# Mutating an antibody against a DUF2007 protein

An asparagine near the end of the target's last helix meets both chains of the starting antibody Fv. The target is a DUF2007 domain-containing protein from Bacteroidota. All structures and binding outcomes here are computed, not measured.

Target: MQKDWVLIYTTTNNNSAQIVKSVLGSEGINAVVVNKRDSMNLHLNNASVELYVKSNDAIKAVNIINKNEL

Starting design: VH: EVQLLESGGGLVQPGGSLRLSCAASGFTVGSYFMSWVRQAPGKGLEWVSSILPDSTYTYYADSVKGRFTISRDNSKNTLYLQMNSLRAEDTAVYYCARGKDNVSTTFHRLDVWGQGTTVTVSS VL: QAVLTQPASLSASPGASASLTCTLRSGIEVSDQIIYWYQQKPGSPPQYLLRYYSDSNKQQGSGVPSRFSGSKDASANAGILLISGLQSEDEADYYCMILALNSIVFGGGTKLTVL

Predicted starting complex, target first:
């Protein structure tokens, strides 16, 4: 299924996740940001942040992240 | 200085088990993309397994899925490879390797390598 | 079904150039890939040399001499490692590598002999 979402990026820095999402978006790749922390403590939740893309974008996304040294 | 040191290799019979360790110094193992790569005698490099930083997401080559488990213990700054149901084709030098930085990661190149530890699976 | 194919061996004279190829299988376009190169000397772990995506997006590994460079041959669907001004210490095994979905894929390696 080419519509499956796959994990391509993890960070503890929310700013890094937003930058990566923006860079992928500029290349036509939709990335979904998922925060894995306990939701009842959202103001302290700067920990694990994950980005997912559709499976058919995964290799391109990984390469974009790496060539831009994100 | 950044270093990786593998241990736990040895001679084992088919069907047996071994746990490899990779002791890290100069950085926090939990913050990096970490991998195991093996090399059979006289053969090329084969990626075995990876673990993403600050998460439990793990990935395996098809040849080892269901038999090998990558893990880490951040309190000991050590990466592990638990190898079960070993076969003759698992005979290799096993390298521990680290990705390029600790801020963010996806699958990426391996910049720091250990010396390797030898696993021999023989009857 | 090898994803990356490298010739098993290559020989070249000191001072000459060696061109090491890394051919991607049908269905994977070299133009889409970052090609990573590693050097391995006997008894040692591999060392990262460089990566090549395009002339405007490439990176030399730390301490790697400029006589090592990357390129691509689109008509052959291949990444290329060029080593110019060959020295005896360049005698080694060379591996190409790409990142695939949730995996790392190495080529079979080329043994370069400098004679």

HC and LC mark the binder's heavy and light chains, each numbered sequentially. Unprefixed residues are the target's. Each mutant is made from, and compared with, the working design, the best so far.

## HC Tyr59→Phe + LC Asn102→Val

Problem: Does this pair damage the interface?

Solution: Yes, predicted binding suffers. Both original residues only graze Leu7, yet the mutant cannot be placed confidently. Such light contacts do not explain the loss.

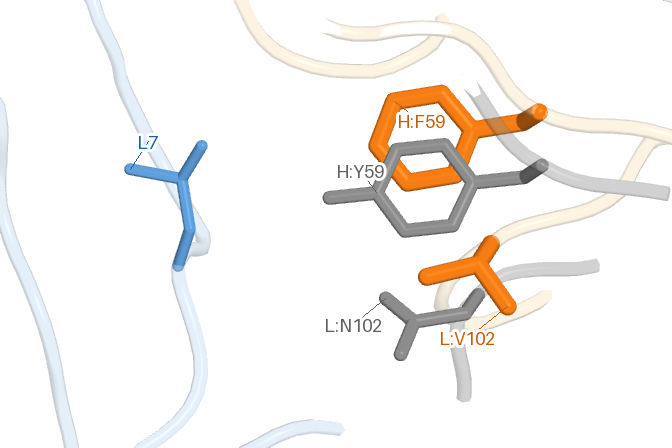
HC Tyr59→Phe + LC Asn102→Val near Leu7, with old side chains gray, new ones orange and target residues blue. Dashes in these pictures mark polar contacts in a single prediction; the text counts only contacts that most of the models share.

## HC His108→Tyr + LC Ile34→Asn

Problem: Is this version a better binder?

Solution: No, it is predicted to be poorer. HC His108 brushes Asn66, while LC Ile34 rests against Asn63, Asn66 and Lys67. Asparagine may sacrifice that packing, but no reliable pose shows this.

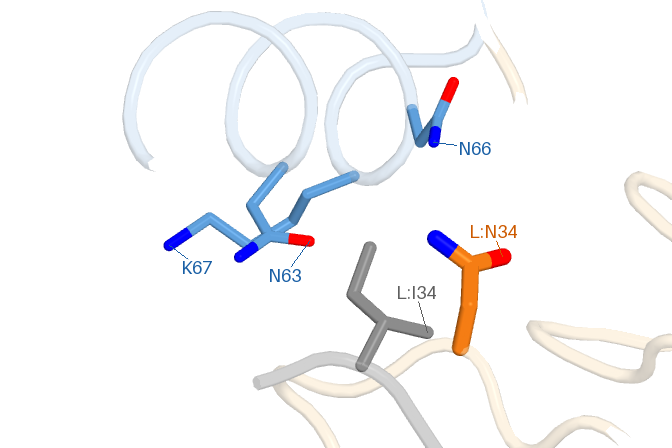
LC Ile34→Asn beside Asn63, Asn66 and Lys67.

## HC Tyr59→Trp + LC Asn57→Gln

Problem: What do these mutations do to affinity?

Solution: They lower predicted affinity, leaving the pose uncertain. LC Asn57 hydrogen-bonds to the Lys67 backbone, which longer glutamine might overshoot. Tryptophan might also crowd Leu7.

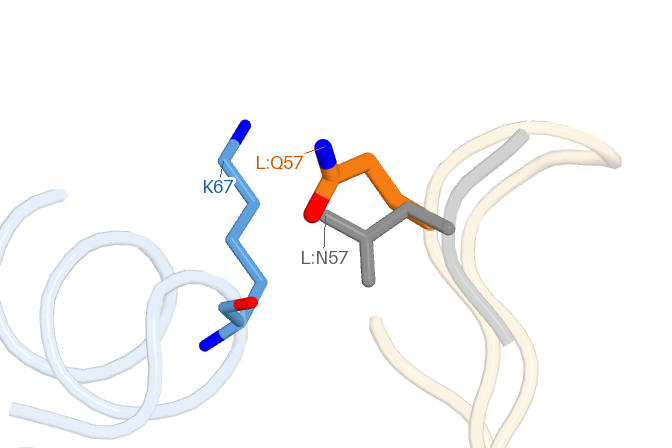
LC Asn57→Gln near Lys67, laid onto the earlier pose.

## HC Val103→Gly + HC His108→Lys

Problem: Is this mutant a stronger binder?

Solution: Yes, far stronger in prediction. HC Gly103 gives up faint contacts with Thr11 and Thr12. Where histidine only brushes Asn66, HC Lys108 hydrogen-bonds to it and to the Leu70 backbone. Lysine's reach plausibly helps, as may glycine's flexibility. Both enter the working design.

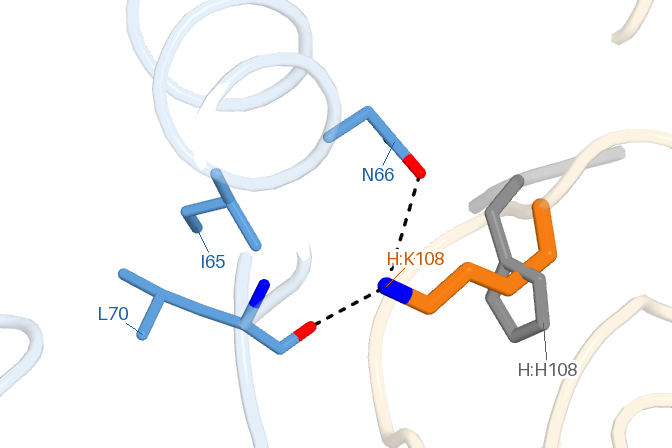
HC His108→Lys with Ile65, Asn66 and Leu70.

## LC Arg51→Leu + LC Tyr53→Asp

Problem: Would this pair compromise the binder's hold?

Solution: Yes, the predicted hold weakens greatly, with no dependable pose. LC Arg51 hydrogen-bonds to the Asn66 backbone, and LC Tyr53 bonds to and lies against Lys67. Leucine's side chain cannot donate hydrogen bonds, and aspartate lacks a ring for packing, so either could be responsible.

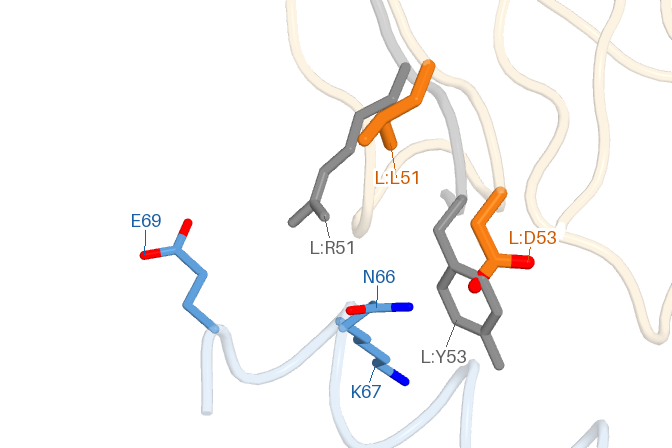
LC Arg51→Leu + LC Tyr53→Asp with Asn66, Lys67 and Glu69.

## HC Lys108→Met + LC Leu101→Ile

Problem: Does this mutant gain or lose affinity?

Solution: It loses predicted affinity. HC Met108 trades lysine's hydrogen bonds for packing against Ile59 and Val62, while LC Ile101 loses leucine's contacts with Val6 and Ala58. The binder shifts, and new HC Leu52 packing apparently cannot compensate.

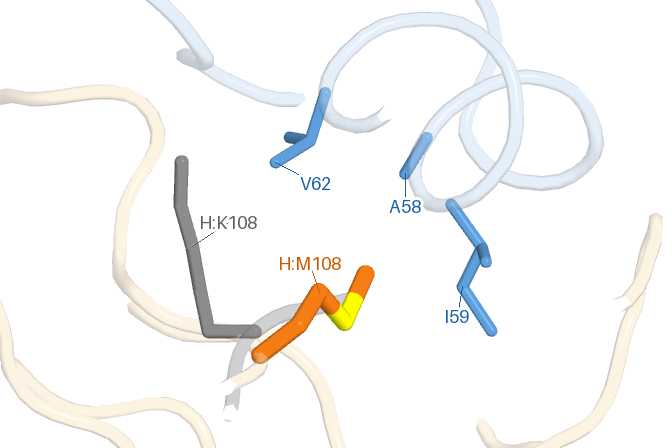
HC Lys108→Met near Ala58, Ile59 and Val62, with the old binder laid onto the new pose.

## HC Thr105→Ile + LC Leu101→Gly

Problem: Do these mutations harm the interface?

Solution: Yes, modelled binding suffers badly, and no trustworthy pose emerges. HC Thr105 hydrogen-bonds to Thr10 through both backbone and side chain. Isoleucine lacks the hydroxyl, and glycine removes the side chain covering Val6 and Ala58. Both may matter.

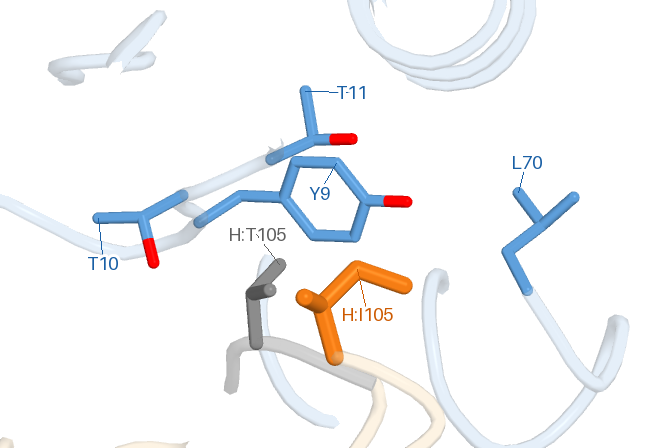
HC Thr105→Ile near Tyr9, Thr10 and Thr11, laid onto the earlier pose.

## LC Ile34→Val + LC Arg51→Leu

Problem: Does this version bind better than the working design?

Solution: No, it is predicted to bind far worse, without a settled pose. Valine offers the helix less packing surface. A second large loss involving LC Arg51→Leu suggests the arginine matters, though neither mutant isolates it.

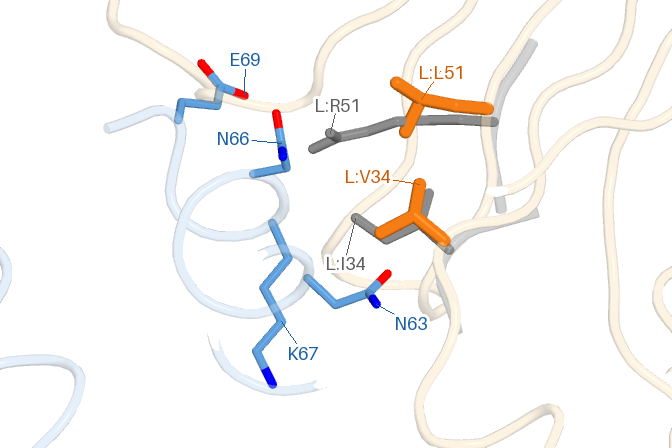
LC Ile34→Val + LC Arg51→Leu near Asn63, Asn66, Lys67 and Glu69, laid onto the earlier pose.

## LC Ile34→His + LC Leu101→Trp

Problem: How does affinity respond to this pair?

Solution: Computed affinity falls. LC His34 keeps only Asn66 of isoleucine's three partners, while LC Trp101 adds Ile8. The pose moves, perhaps to accommodate the rings, breaking hydrogen bonds from HC Tyr57 to Glu50 and HC Thr106 to Ile8.

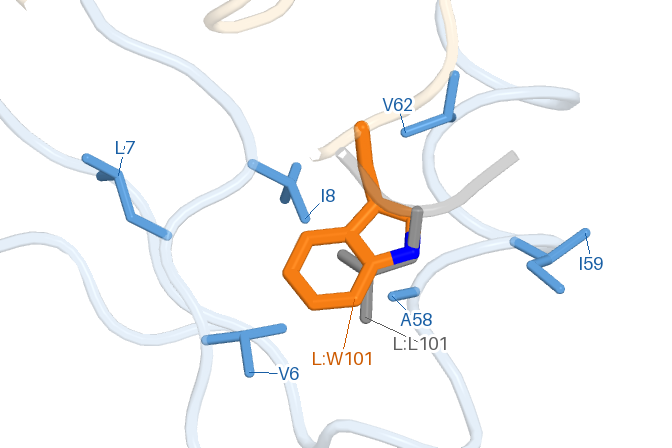
LC Leu101→Trp with Val6, Ile8 and Ala58.

## LC Tyr53→Leu + LC Leu99→Tyr

Problem: Does this mutant bind more strongly?

Solution: No, predicted binding is much weaker and the pose unresolved. Leucine cannot reproduce LC Tyr53's hydrogen bond to Lys67. LC Leu99 skims the helix around Val62 and Asn66, where tyrosine may be too bulky.

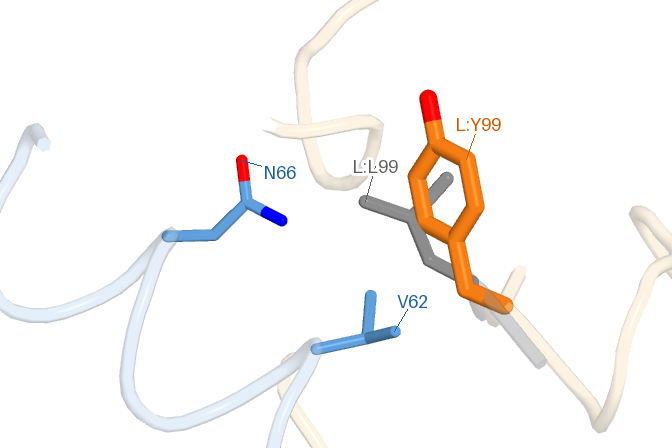
LC Leu99→Tyr near Val62 and Asn66, laid onto the earlier pose.

## HC Tyr57→Arg + LC Ile34→Gln

Problem: Would these mutations loosen the hold?

Solution: No, the modelled hold tightens. HC Arg57 replaces tyrosine's hydrogen bond to Glu50 with a salt bridge and bonds to Tyr52, despite positive Lys36 nearby. LC Gln34 packs less widely than isoleucine, but its amide bonds to Glu69 and the Asn66 backbone. The binder shifts, losing some hydrogen bonds while LC Tyr36 gains one to Glu69. The new polar contacts may outweigh those lost. Both mutations carry forward.

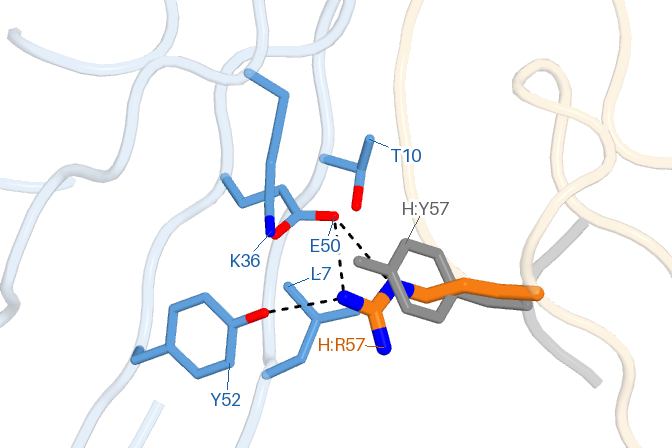
HC Tyr57→Arg with Leu7, Lys36, Glu50 and Tyr52.

## HC Asp54→Leu + HC Thr106→Ile

Problem: Is affinity gained or lost here?

Solution: Predicted affinity drops. HC Leu54 exchanges a hydrogen bond to Ser48 for packing against Thr12, and HC Ile106 touches Ile8 as well as Tyr9. The added nonpolar contact seemingly cannot offset the losses, which include LC Gln34's bond to Glu69.

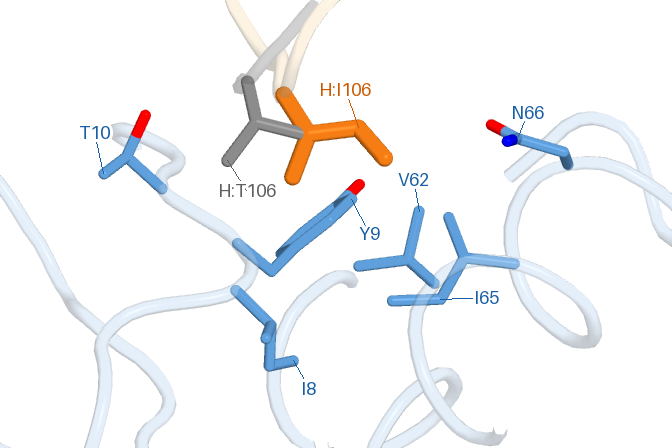
HC Thr106→Ile with Ile8, Tyr9 and Ile65.

## HC Gly30→Ser + HC Gly103→Ile

Problem: Does this combination damage the interface?

Solution: No, binding is expected to stay about level. HC Ser30, like glycine, finds no lasting partner. HC Ile103 gains a backbone hydrogen bond to Thr11, perhaps cancelled by bonds lost to Glu69 and Leu70. Neither mutation is kept.

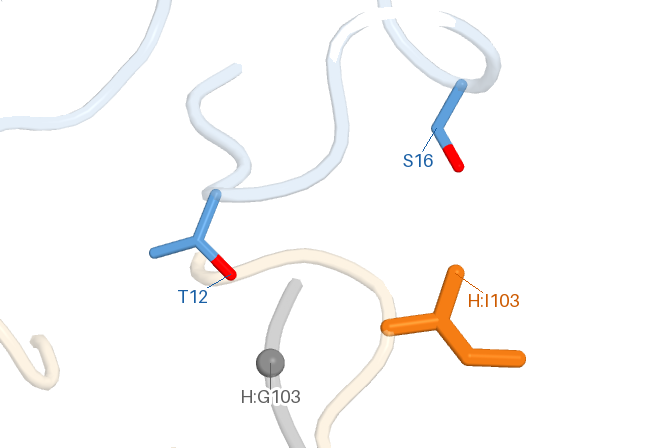
HC Gly103→Ile with Thr12 and Ser16.

## HC Gly30→Tyr + HC Arg57→Tyr

Problem: Is this mutant a better binder?

Solution: Yes, it is predicted to be better. HC Tyr30 spans a gap glycine cannot, hydrogen-bonding to the Leu44 and Asn46 backbones. Restored HC Tyr57 lies against Leu7, Thr10 and Glu50, swapping the salt bridge for a hydrogen bond and removing the charge near Lys36. HC Asp54 gains backbone bonds with Asn46 and Ala47. Engaging this loop probably helps, though neither mutation is tested alone. Both join the working design.

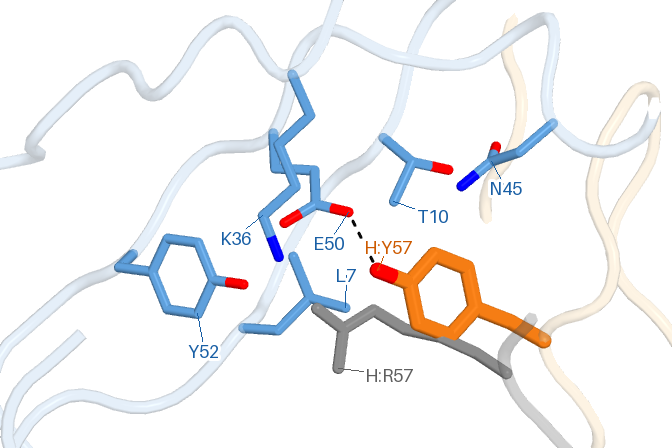
HC Arg57→Tyr with Leu7, Thr10, Lys36 and Glu50.

## HC Leu52→Phe + LC Gln33→Asn

Problem: What happens to affinity with this pair?

Solution: Predicted affinity falls sharply. LC Asn33 loses glutamine's hydrogen bond to Asn63, probably through shorter reach. HC Phe52, like leucine, only grazes Thr10, but its bulk might explain why HC Tyr30 loses both loop bonds.

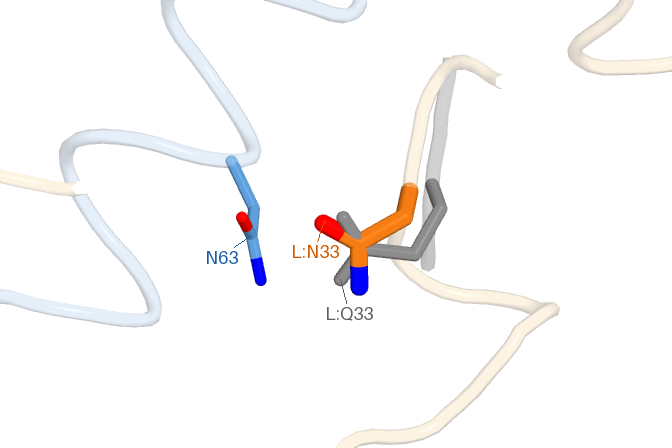
LC Gln33→Asn beside Asn63.

## HC Asp54→Ser + HC Tyr59→Phe

Problem: Is this version a stronger binder?

Solution: No, it is computed to be far weaker. HC Asp54 nestles against Thr12, Asn46 and Ala47, whereas serine merely brushes Thr12. HC Phe59 loses a faint Leu7 contact. The pose shifts and HC Tyr30's bonds break, suggesting that releasing the loop is costly.

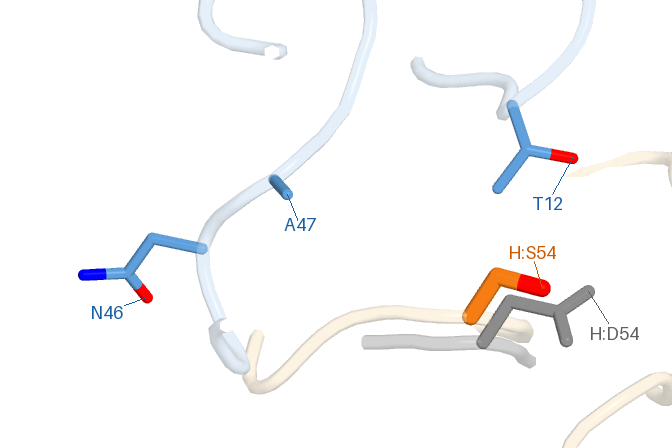
HC Asp54→Ser with Thr12, Asn46 and Ala47.

## The resulting design

The best design carries HC Gly30→Tyr + HC Val103→Gly + HC His108→Lys + LC Ile34→Gln. Its interface is confidently modelled, and its predicted binding is far better than the starting design's.

Final design: VH: EVQLLESGGGLVQPGGSLRLSCAASGFTVYSYFMSWVRQAPGKGLEWVSSILPDSTYTYYADSVKGRFTISRDNSKNTLYLQMNSLRAEDTAVYYCARGKDNGSTTFKRLDVWGQGTTVTVSS VL: QAVLTQPASLSASPGASASLTCTLRSGIEVSDQQIYWYQQKPGSPPQYLLRYYSDSNKQQGSGVPSRFSGSKDASANAGILLISGLQSEDEADYYCMILALNSIVFGGGTKLTVL

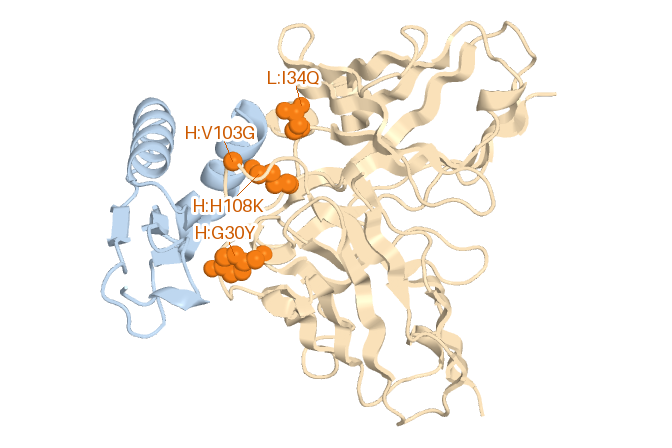
The final complex, with the target pale blue, the binder pale orange and side chains differing from the start as orange spheres.

## What this target wants

Around the last helix and tail, the predictions favor long polar side chains: LC Gln33 at Asn63, LC Gln34 at Asn66, LC Arg51 at Glu69 and HC Lys108 at Leu70. Packing comes from aromatic LC Tyr53 against Lys67 and aliphatic LC Leu101 against Ala58 and Val62.

Along the strands, they favor hydroxyl-bearing residues that also pack: HC Tyr57 at Leu7 and Glu50, HC Thr105 at Thr10 and HC Thr106 at Tyr9. Around Asn46, they favor hydrogen bonds to the target's backbone from HC Tyr30 and HC Asp54.

They discourage replacing polar contacts with purely hydrophobic ones, shortening side chains that reach a partner, and adding rings at HC 52, LC 99 or LC 101. Because every mutant carries two mutations, each single-position preference remains an inference.